# An antibody Fv against a ClpS core domain

One tyrosine stood out at this site: it sat on a target helix, where a single antibody loop both packed against its ring and hydrogen-bonded to it. The target was a ClpS core domain-containing adaptor protein from Emiliania huxleyi, possibly just one domain of it. Nothing was measured in a lab, so every structure and effect described here was a computed prediction.

Target sequence: KFKLLLFNDTMNKREYVARILQQSVPGLTAADAYLIMQKAHKSGMAVVGVFELAEAYCDLLKAGGLIASVTEDE

Starting Fv: VH: EVQLQQSGAELVRPGASVKLSCKASGYNLLLTQVHWVKQTPVHGLEWIGAIVPGDGSTVYNQKFKGKATLTADISSTTAYMELRSLTSEDSAVYFCISKKVLNDVYYWGQGTTLTVSS VL: DIVMTQSPSSLAVSAGEKVTLSCKSSQSLLLDPDFSDVVAWYQQKPGLSPTLLIYWGDERASGVPDRFTGSGSGTDFTLTITSVQAEDLAVYYCKQDYTGWTFGGGTKLEIK

Predicted complex (target, then binder):
Amino acid sequence: KFKLLLFNDTMNKREYVARILQQSVPGLTAADAYLIMQKAHKSGMAVVGVFELAEAYCDLLKAGGLIASVTEDE
Amino acid sequence: EVQLQQSGAELVRPGASVKLSCKASGYNLLLTQVHWVKQTPVHGLEWIGAIVPGDGSTVYNQKFKGKATLTADISSTTAYMELRSLTSEDSAVYFCISKKVLNDVYYWGQGTTLTVSS
Amino acid sequence: DIVMTQSPSSLAVSAGEKVTLSCKSSQSLLLDPDFSDVVAWYQQKPGLSPTLLIYWGDERASGVPDRFTGSGSGTDFTLTITSVQAEDLAVYYCKQDYTGWTFGGGTKLEIK
């Protein structure tokens, strides 16, 4: 499994970022997506989660215009 | 074109179990979530839970824990719901619901009617 | 859990009339003052599956006629049909998508 990261985004509005998160990462509620977006906005980066399919989700986030990456989870 | 095709009507006896299926065509279940909903005249629409077919993770409405078990098979693009220890209260129409990635529009299957009777 | 309460439970109107359907949530469905409310409206015609009409409070799904309008904020939401057509005979449900899913009890609309 891999850790999916979301980075702060100065180009997209906060609501758009939250919508793309929920559209790209299955299982996130609207409330989950909001909290992840707020963390990235405030701290520069947030962990979206740890997923077997994190690379595919990362590709979806990037296709939606967001800044994301994947790293191994130890 | 996107479709969720559900299995046909079921007539079963109390105490038995049944496994309902929901086959996707026109899109890939791997990166999505499949929800299940129960409909009765008395209670209307009730969310049962959801599964992420790509990793098998599930979330259930508390009311349906122990009653419903959600599974999926990516290779056949099919999601399943097993209902156990059936009673007449389980008689309902059951819907599966999903959406494409990068989309906010949900598609509903046609529904499966389950009748539990002696 | 978030409870969604719809009213009226049923109503009958003449074709061409305006109708207003109410949905109230037990808590705010607004994640942020600058966001849209996380509420959707569905139409279920007799014998068919529900179909999406409105999502994110007021966004009309593709192919939905202009006569359907979602409005409201916070806990009070309205679906308005400005000129009811015969084909609008259905049960209408609101749904919260804030955390999990909860549906309202539905409003049955009949055309006289």

Numbering runs sequentially along each chain. H: and L: mark the binder's heavy and light chains, and residues without a prefix belong to the target.

The tyrosine was Tyr34. The light chain covered it along with Ala30, Ala31 and the charged residues Arg14, Glu15 and Arg19. The heavy chain reached Gln23, Pro26 and a largely nonpolar patch formed by Leu53, Ala56, Tyr57 and Leu60. Each round modified the running best and was compared with it.

## The Leu60 patch and the Tyr34 helix

Round 1 made H:V101Y in CDR-H3, where the valine had packed against Leu60. The substitution was expected to leave affinity intact and was not kept. The tyrosine also lay against Leu60, while H:Leu31 lost contact with Ala56 and Leu60. The larger ring apparently fitted without offering a net gain.

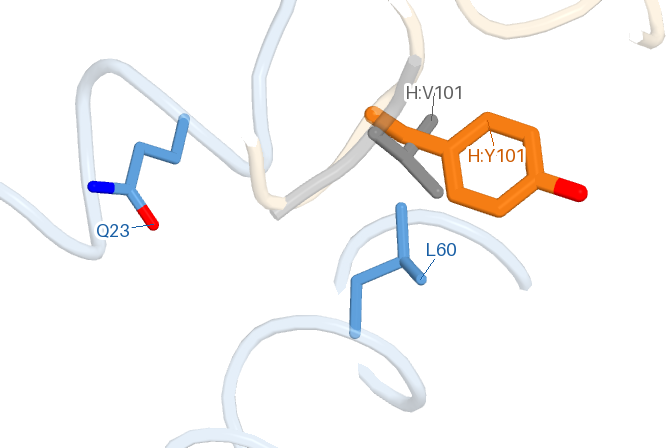
H:V101Y near Gln23 and Leu60, with the old side chain gray, the new one orange and target residues blue. Only one of the repeated predictions is pictured each time, with dashes for its possible hydrogen bonds; the discussion ignores those that don't recur across predictions.

Round 2 tried H:L31R in CDR-H1, replacing a leucine that rested on Ala56, Tyr57 and Leu60. With it installed, the design was predicted to be an inferior binder. The arginine only grazed Pro26 and Ala56. A long, charged side chain was probably a poor replacement for a compact hydrocarbon on this patch.

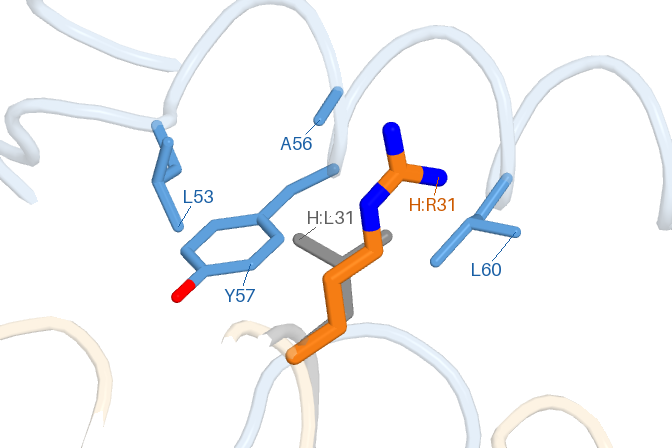
H:L31R beside Leu53, Ala56, Tyr57 and Leu60.

Round 3 combined L:L31R/L:D97S. The CDR-L1 leucine had packed against Ala30, Ala31 and Tyr34, whereas the CDR-L3 aspartate had only brushed Gln22 and Ala30. The predicted result was a large impairment. The variant could not be placed reliably on the target, so its contacts were unknown. Putting a charge against two alanines and an aromatic ring was a plausible cause, but the serine could also have contributed.

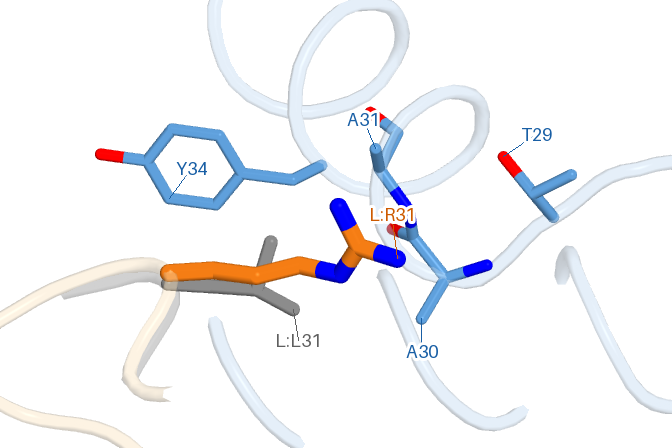
L:L31R near Thr29, Ala30, Ala31 and Tyr34, with the variant laid onto the earlier design's pose.

Round 4 returned to the valine on Leu60 with H:V101P. The modelled association was favored over the running best, and the proline was carried forward. It packed against Leu60 as valine and tyrosine had, so contacts alone did not explain the gain. Proline restricts the backbone in a way neither of those does, and it may have held CDR-H3 in a shape suited to the target.

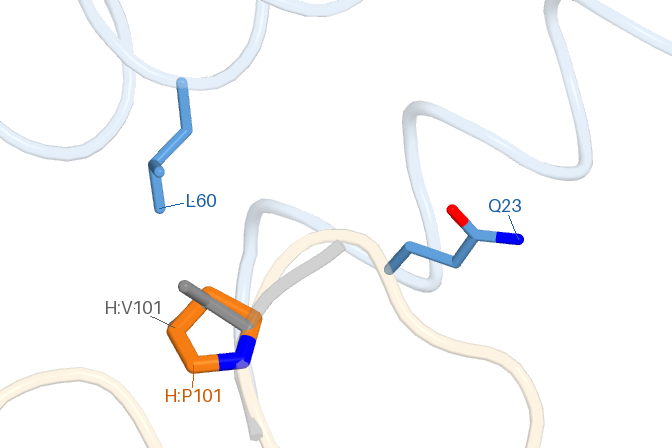
H:V101P near Gln23 and Leu60.

## Pro26, Arg19 and the alanine pair

Round 5 paired H:V52Q/L:L31V. The CDR-H2 valine had touched Pro26, and the leucine had spanned Ala30, Ala31 and Tyr34. The pair was expected to lower affinity and was dropped. The glutamine still met Pro26, but the new light-chain valine retained only Tyr34. Its shorter reach suggested lost packing on the alanines as the cause, although the glutamine was never tested alone.

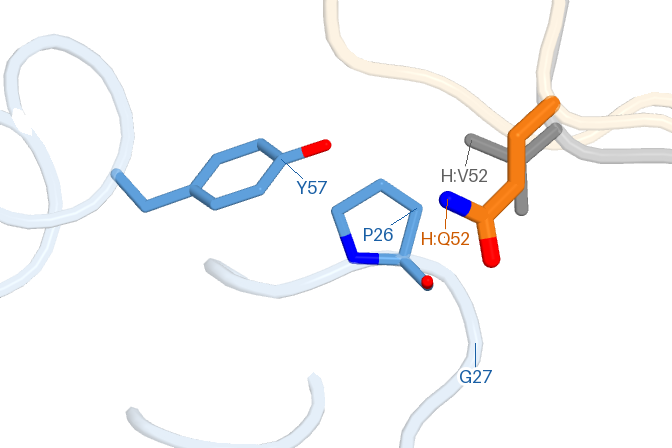
H:V52Q near Pro26, Gly27 and Tyr57.

Round 6 changed the same valine on Pro26 by itself, with H:V52T. The design was predicted to be an equivalent binder, and valine stayed. Threonine has nearly the same branched shape and preserved the Pro26 contact, suggesting that this spot could accommodate a hydroxyl.

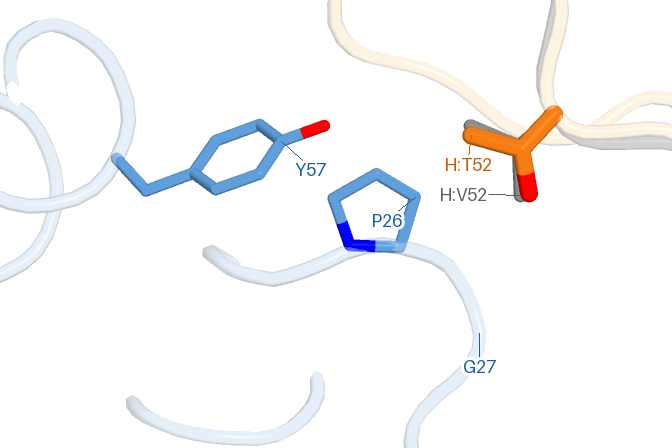
H:V52T near Pro26, Gly27 and Tyr57.

Round 7 introduced L:W56D/L:Y98W. The CDR-L2 tryptophan had lain against Arg19. The CDR-L3 tyrosine had packed on Ala31 and formed main-chain hydrogen bonds with Ala30 and Ala31. The computed verdict was a severe impairment. L:Trp98 kept the tyrosine's contacts, but L:Asp56 scarcely reached Arg19, and the salt bridge from L:Glu59 to Arg19 disappeared. L:Leu31 also left Ala31, and H:Leu102 shifted from Ile20 to Ser24.

An acid might seem a natural partner for arginine, yet an aromatic ring offers it a broad face to lie on. Losing that face probably mattered, though the two substitutions were not separated.

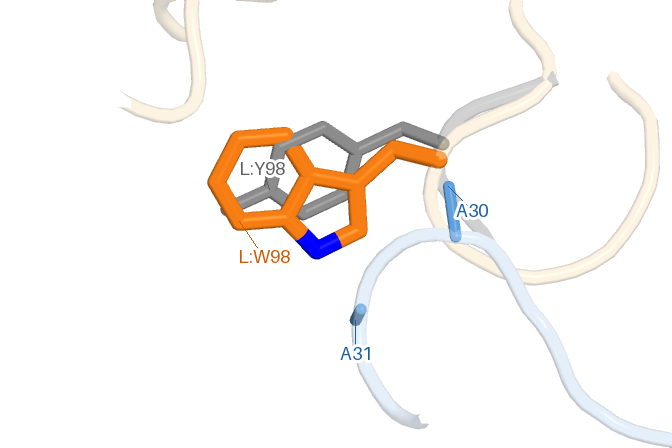
L:Y98W beside Ala30 and Ala31.

## Nonpolar anchors in CDR-H1 and CDR-L1

Round 8 made H:L31G, removing the side chain that covered Ala56, Tyr57 and Leu60. The modelled association was strongly disfavored relative to the running best. Glycine made only glancing contact with Pro26 and Tyr57. Taken with the arginine result, this suggested that the patch needed nonpolar bulk, and glycine may also have loosened the loop.

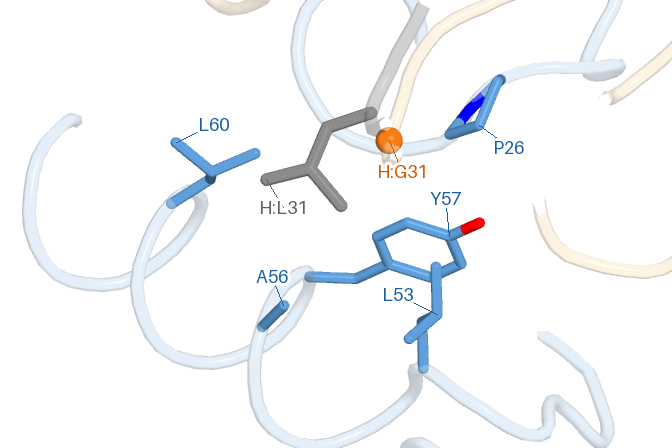
H:L31G near Pro26, Leu53, Ala56, Tyr57 and Leu60.

Round 9 combined L:F35K/L:T99H. The phenylalanine had nestled among Arg14, Glu15, Tyr34 and Met37, and the threonine had touched Thr29. The pair was expected to lower affinity sharply. Neither new residue held a lasting contact. L:Asp32 lost its hydrogen bond to Tyr34, L:Asp34 its salt bridge to Arg14, and L:Ser36 its backbone hydrogen bond to Glu15. The ring may have braced this stretch of CDR-L1, and a lysine near Arg14 could have been repelled, but the histidine's share remained unknown.

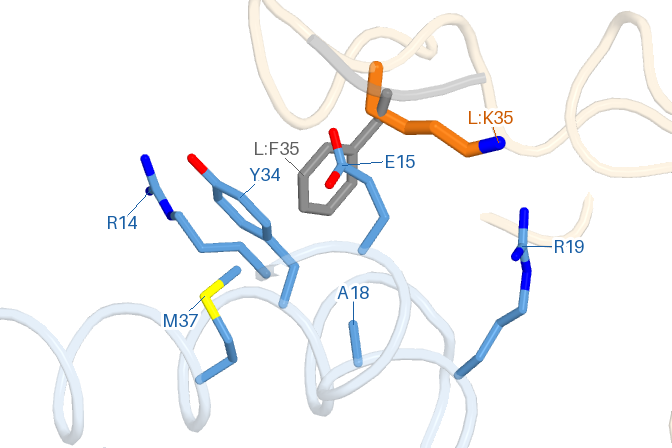
L:F35K among Arg14, Glu15, Ala18, Arg19, Tyr34 and Met37.

## Polar side chains around the interface

Round 10 made H:D55E/H:K99R. The CDR-H2 aspartate had no consistent contact with the target, and the CDR-H3 lysine had only skimmed Gln22 and Gln23. With both installed, the design was predicted to be a superior binder and became the running best.

H:Glu55 packed against Phe51, Glu52 and Tyr57, and it hydrogen-bonded to Tyr57 and the backbone of Glu52 and Leu53. H:Arg99 bonded to the backbone of Gln22. Elsewhere, H:Leu31 gained Leu53 and H:Gln33 bonded to the Gly27 backbone, while H:Asp104 stopped packing on Gln23. Both substitutions kept their charge and extended their reach, which probably brought main-chain partners within range. The credit belonged to the pair.

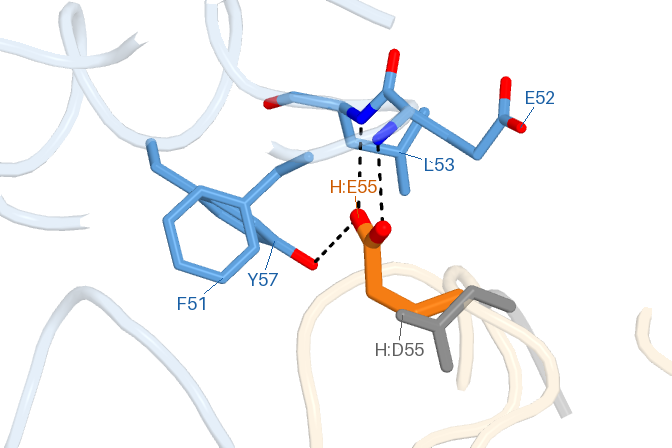
H:D55E beside Phe51, Glu52, Leu53 and Tyr57.

Round 11 tried H:Q33S, shortening the CDR-H1 glutamine that bonded to the Gly27 backbone. The prediction was a large impairment. The serine instead touched and hydrogen-bonded to Asp59, and H:Leu31 lost Leu60. Such a change of partner suggested that the binder had shifted, and the new bond apparently did not make up for the old arrangement.

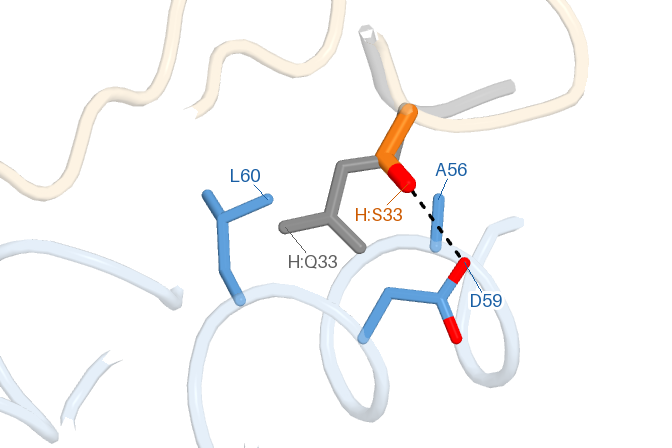
H:Q33S near Ala56, Asp59 and Leu60, with the old binder laid onto the new pose.

Round 12 made L:T99D, at a threonine that by then only brushed Thr29. The computed association was on par with the running best, which was retained. The aspartate made similarly faint contact, as might be expected at an exposed rim. H:Leu31 again lost Leu60, so that loss alone was unlikely to explain round 11.

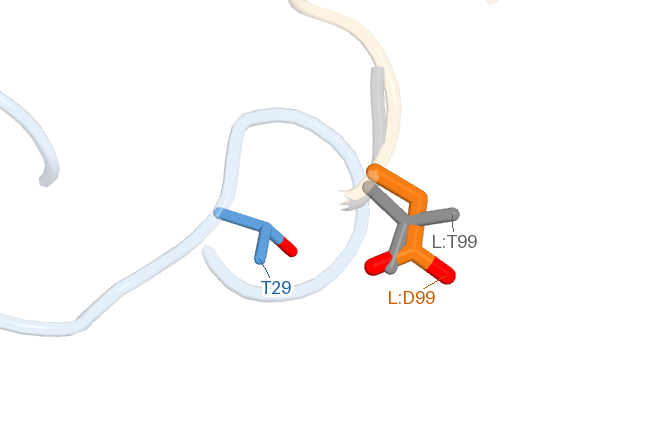
L:T99D near Thr29.

## CDR-H3 and the flanking contacts

Round 13 combined H:R99L/H:L102Y. The arginine had bonded to the Gln22 backbone. The leucine had packed against Ile20 and Leu60 while making a main-chain hydrogen bond with Gln23. The pair was expected to lower affinity greatly. H:Leu99 found no stable partner, and H:Tyr102 lay on Leu60 and Ala63, without the Ile20 and Gln23 contacts. L:Phe35 gained Ala18, but H:Leu31 lost Leu60 and L:Tyr98 lost its bond to Ala30. Leucine cannot supply arginine's side-chain hydrogen bond, and the bulkier tyrosine may have displaced the loop, so either could have been responsible.

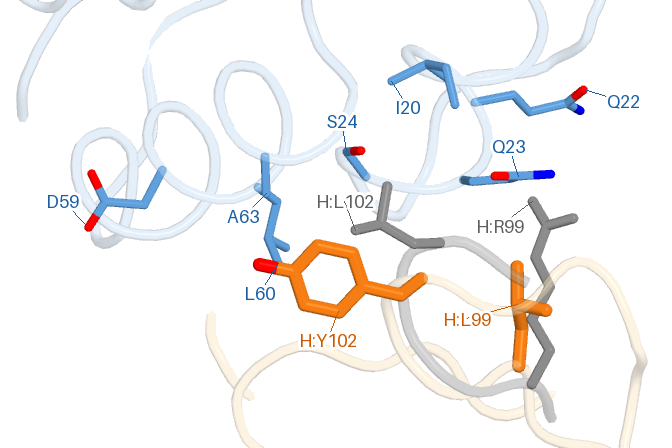
H:R99L/H:L102Y near Ile20, Gln22, Gln23, Ser24, Asp59, Leu60 and Ala63.

Round 14 made H:T32S, where the threonine had lightly touched Pro26. The design was predicted to be an equivalent binder and was not adopted. Serine grazed Pro26 in the same way, and H:Leu31 lost Leu60. The threonine's methyl group evidently contributed little.

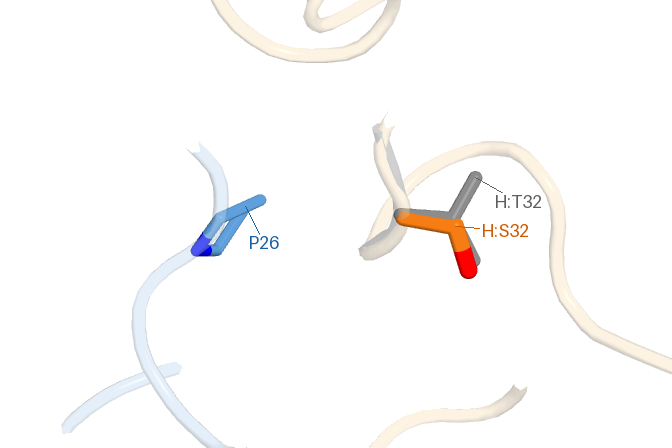
H:T32S near Pro26.

Round 15 paired H:D104N/L:D34E. The heavy-chain aspartate had hydrogen-bonded to Gln23, and the light-chain one had formed a salt bridge with Arg14. The prediction was a wash, leaving the running best unchanged. L:Glu34 preserved the salt bridge, whereas H:Asn104 only just reached Gln23. L:Ser36 gained a hydrogen bond to Arg19, and H:Leu31 lost Leu60. Both substitutions may have been tolerated, or small opposing effects may have cancelled.

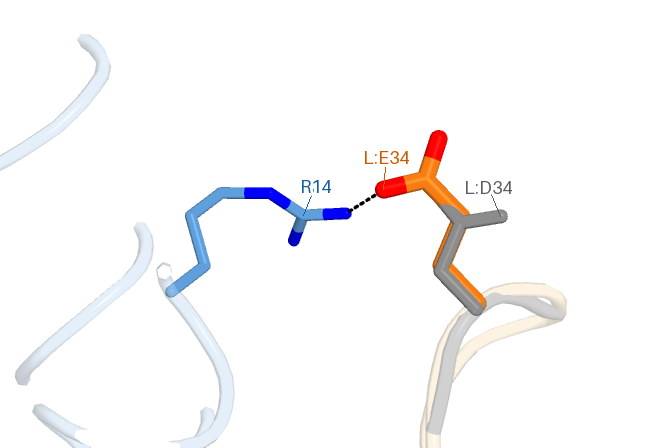
L:D34E beside Arg14.

## What the target wants from a binder

The best design overall came from round 10 and carried H:D55E/H:K99R/H:V101P. It was predicted to bind better than the starting Fv, and its interface was modelled with confidence.

Final Fv: VH: EVQLQQSGAELVRPGASVKLSCKASGYNLLLTQVHWVKQTPVHGLEWIGAIVPGEGSTVYNQKFKGKATLTADISSTTAYMELRSLTSEDSAVYFCISRKPLNDVYYWGQGTTLTVSS VL: DIVMTQSPSSLAVSAGEKVTLSCKSSQSLLLDPDFSDVVAWYQQKPGLSPTLLIYWGDERASGVPDRFTGSGSGTDFTLTITSVQAEDLAVYYCKQDYTGWTFGGGTKLEIK

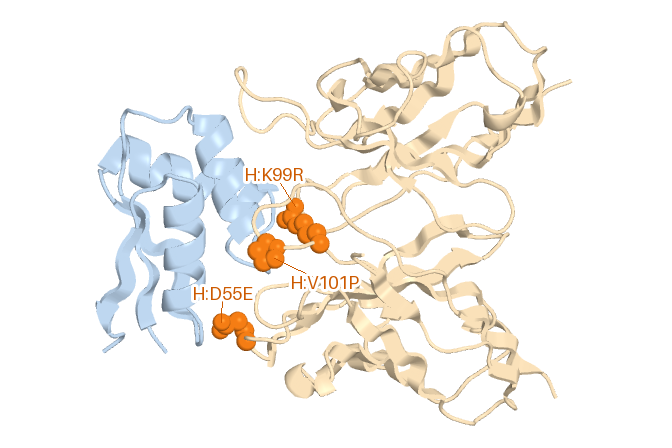
The whole final complex, with the target pale blue, the binder pale orange and side chains that differ from the start as orange spheres.

On the heavy chain, the predictions favored nonpolar cover for the Leu60 patch: leucine at H:31, proline at H:101 and, on less direct evidence, leucine at H:102. Around that patch they favored polar side chains long enough to reach the target's backbone, namely H:Gln33 for Gly27 and the pair H:Glu55 and H:Arg99 for Glu52, Leu53 and Gln22.

On the light chain, they favored keeping L:Leu31 and L:Phe35 around Tyr34 and L:Trp56 against Arg19, although each was changed only alongside another substitution. The acids at L:32, L:34 and L:59 complemented the target's arginines, and the backbone of L:98 paired with the alanines. There was some latitude at H:32, H:52 and L:99, and possibly at H:104 and L:34.

The predictions disfavored removing the side chain at H:31, shortening H:Gln33, and designs that exchanged a well-packed leucine or aromatic ring for a charged residue, even when an opposite charge lay nearby on the target.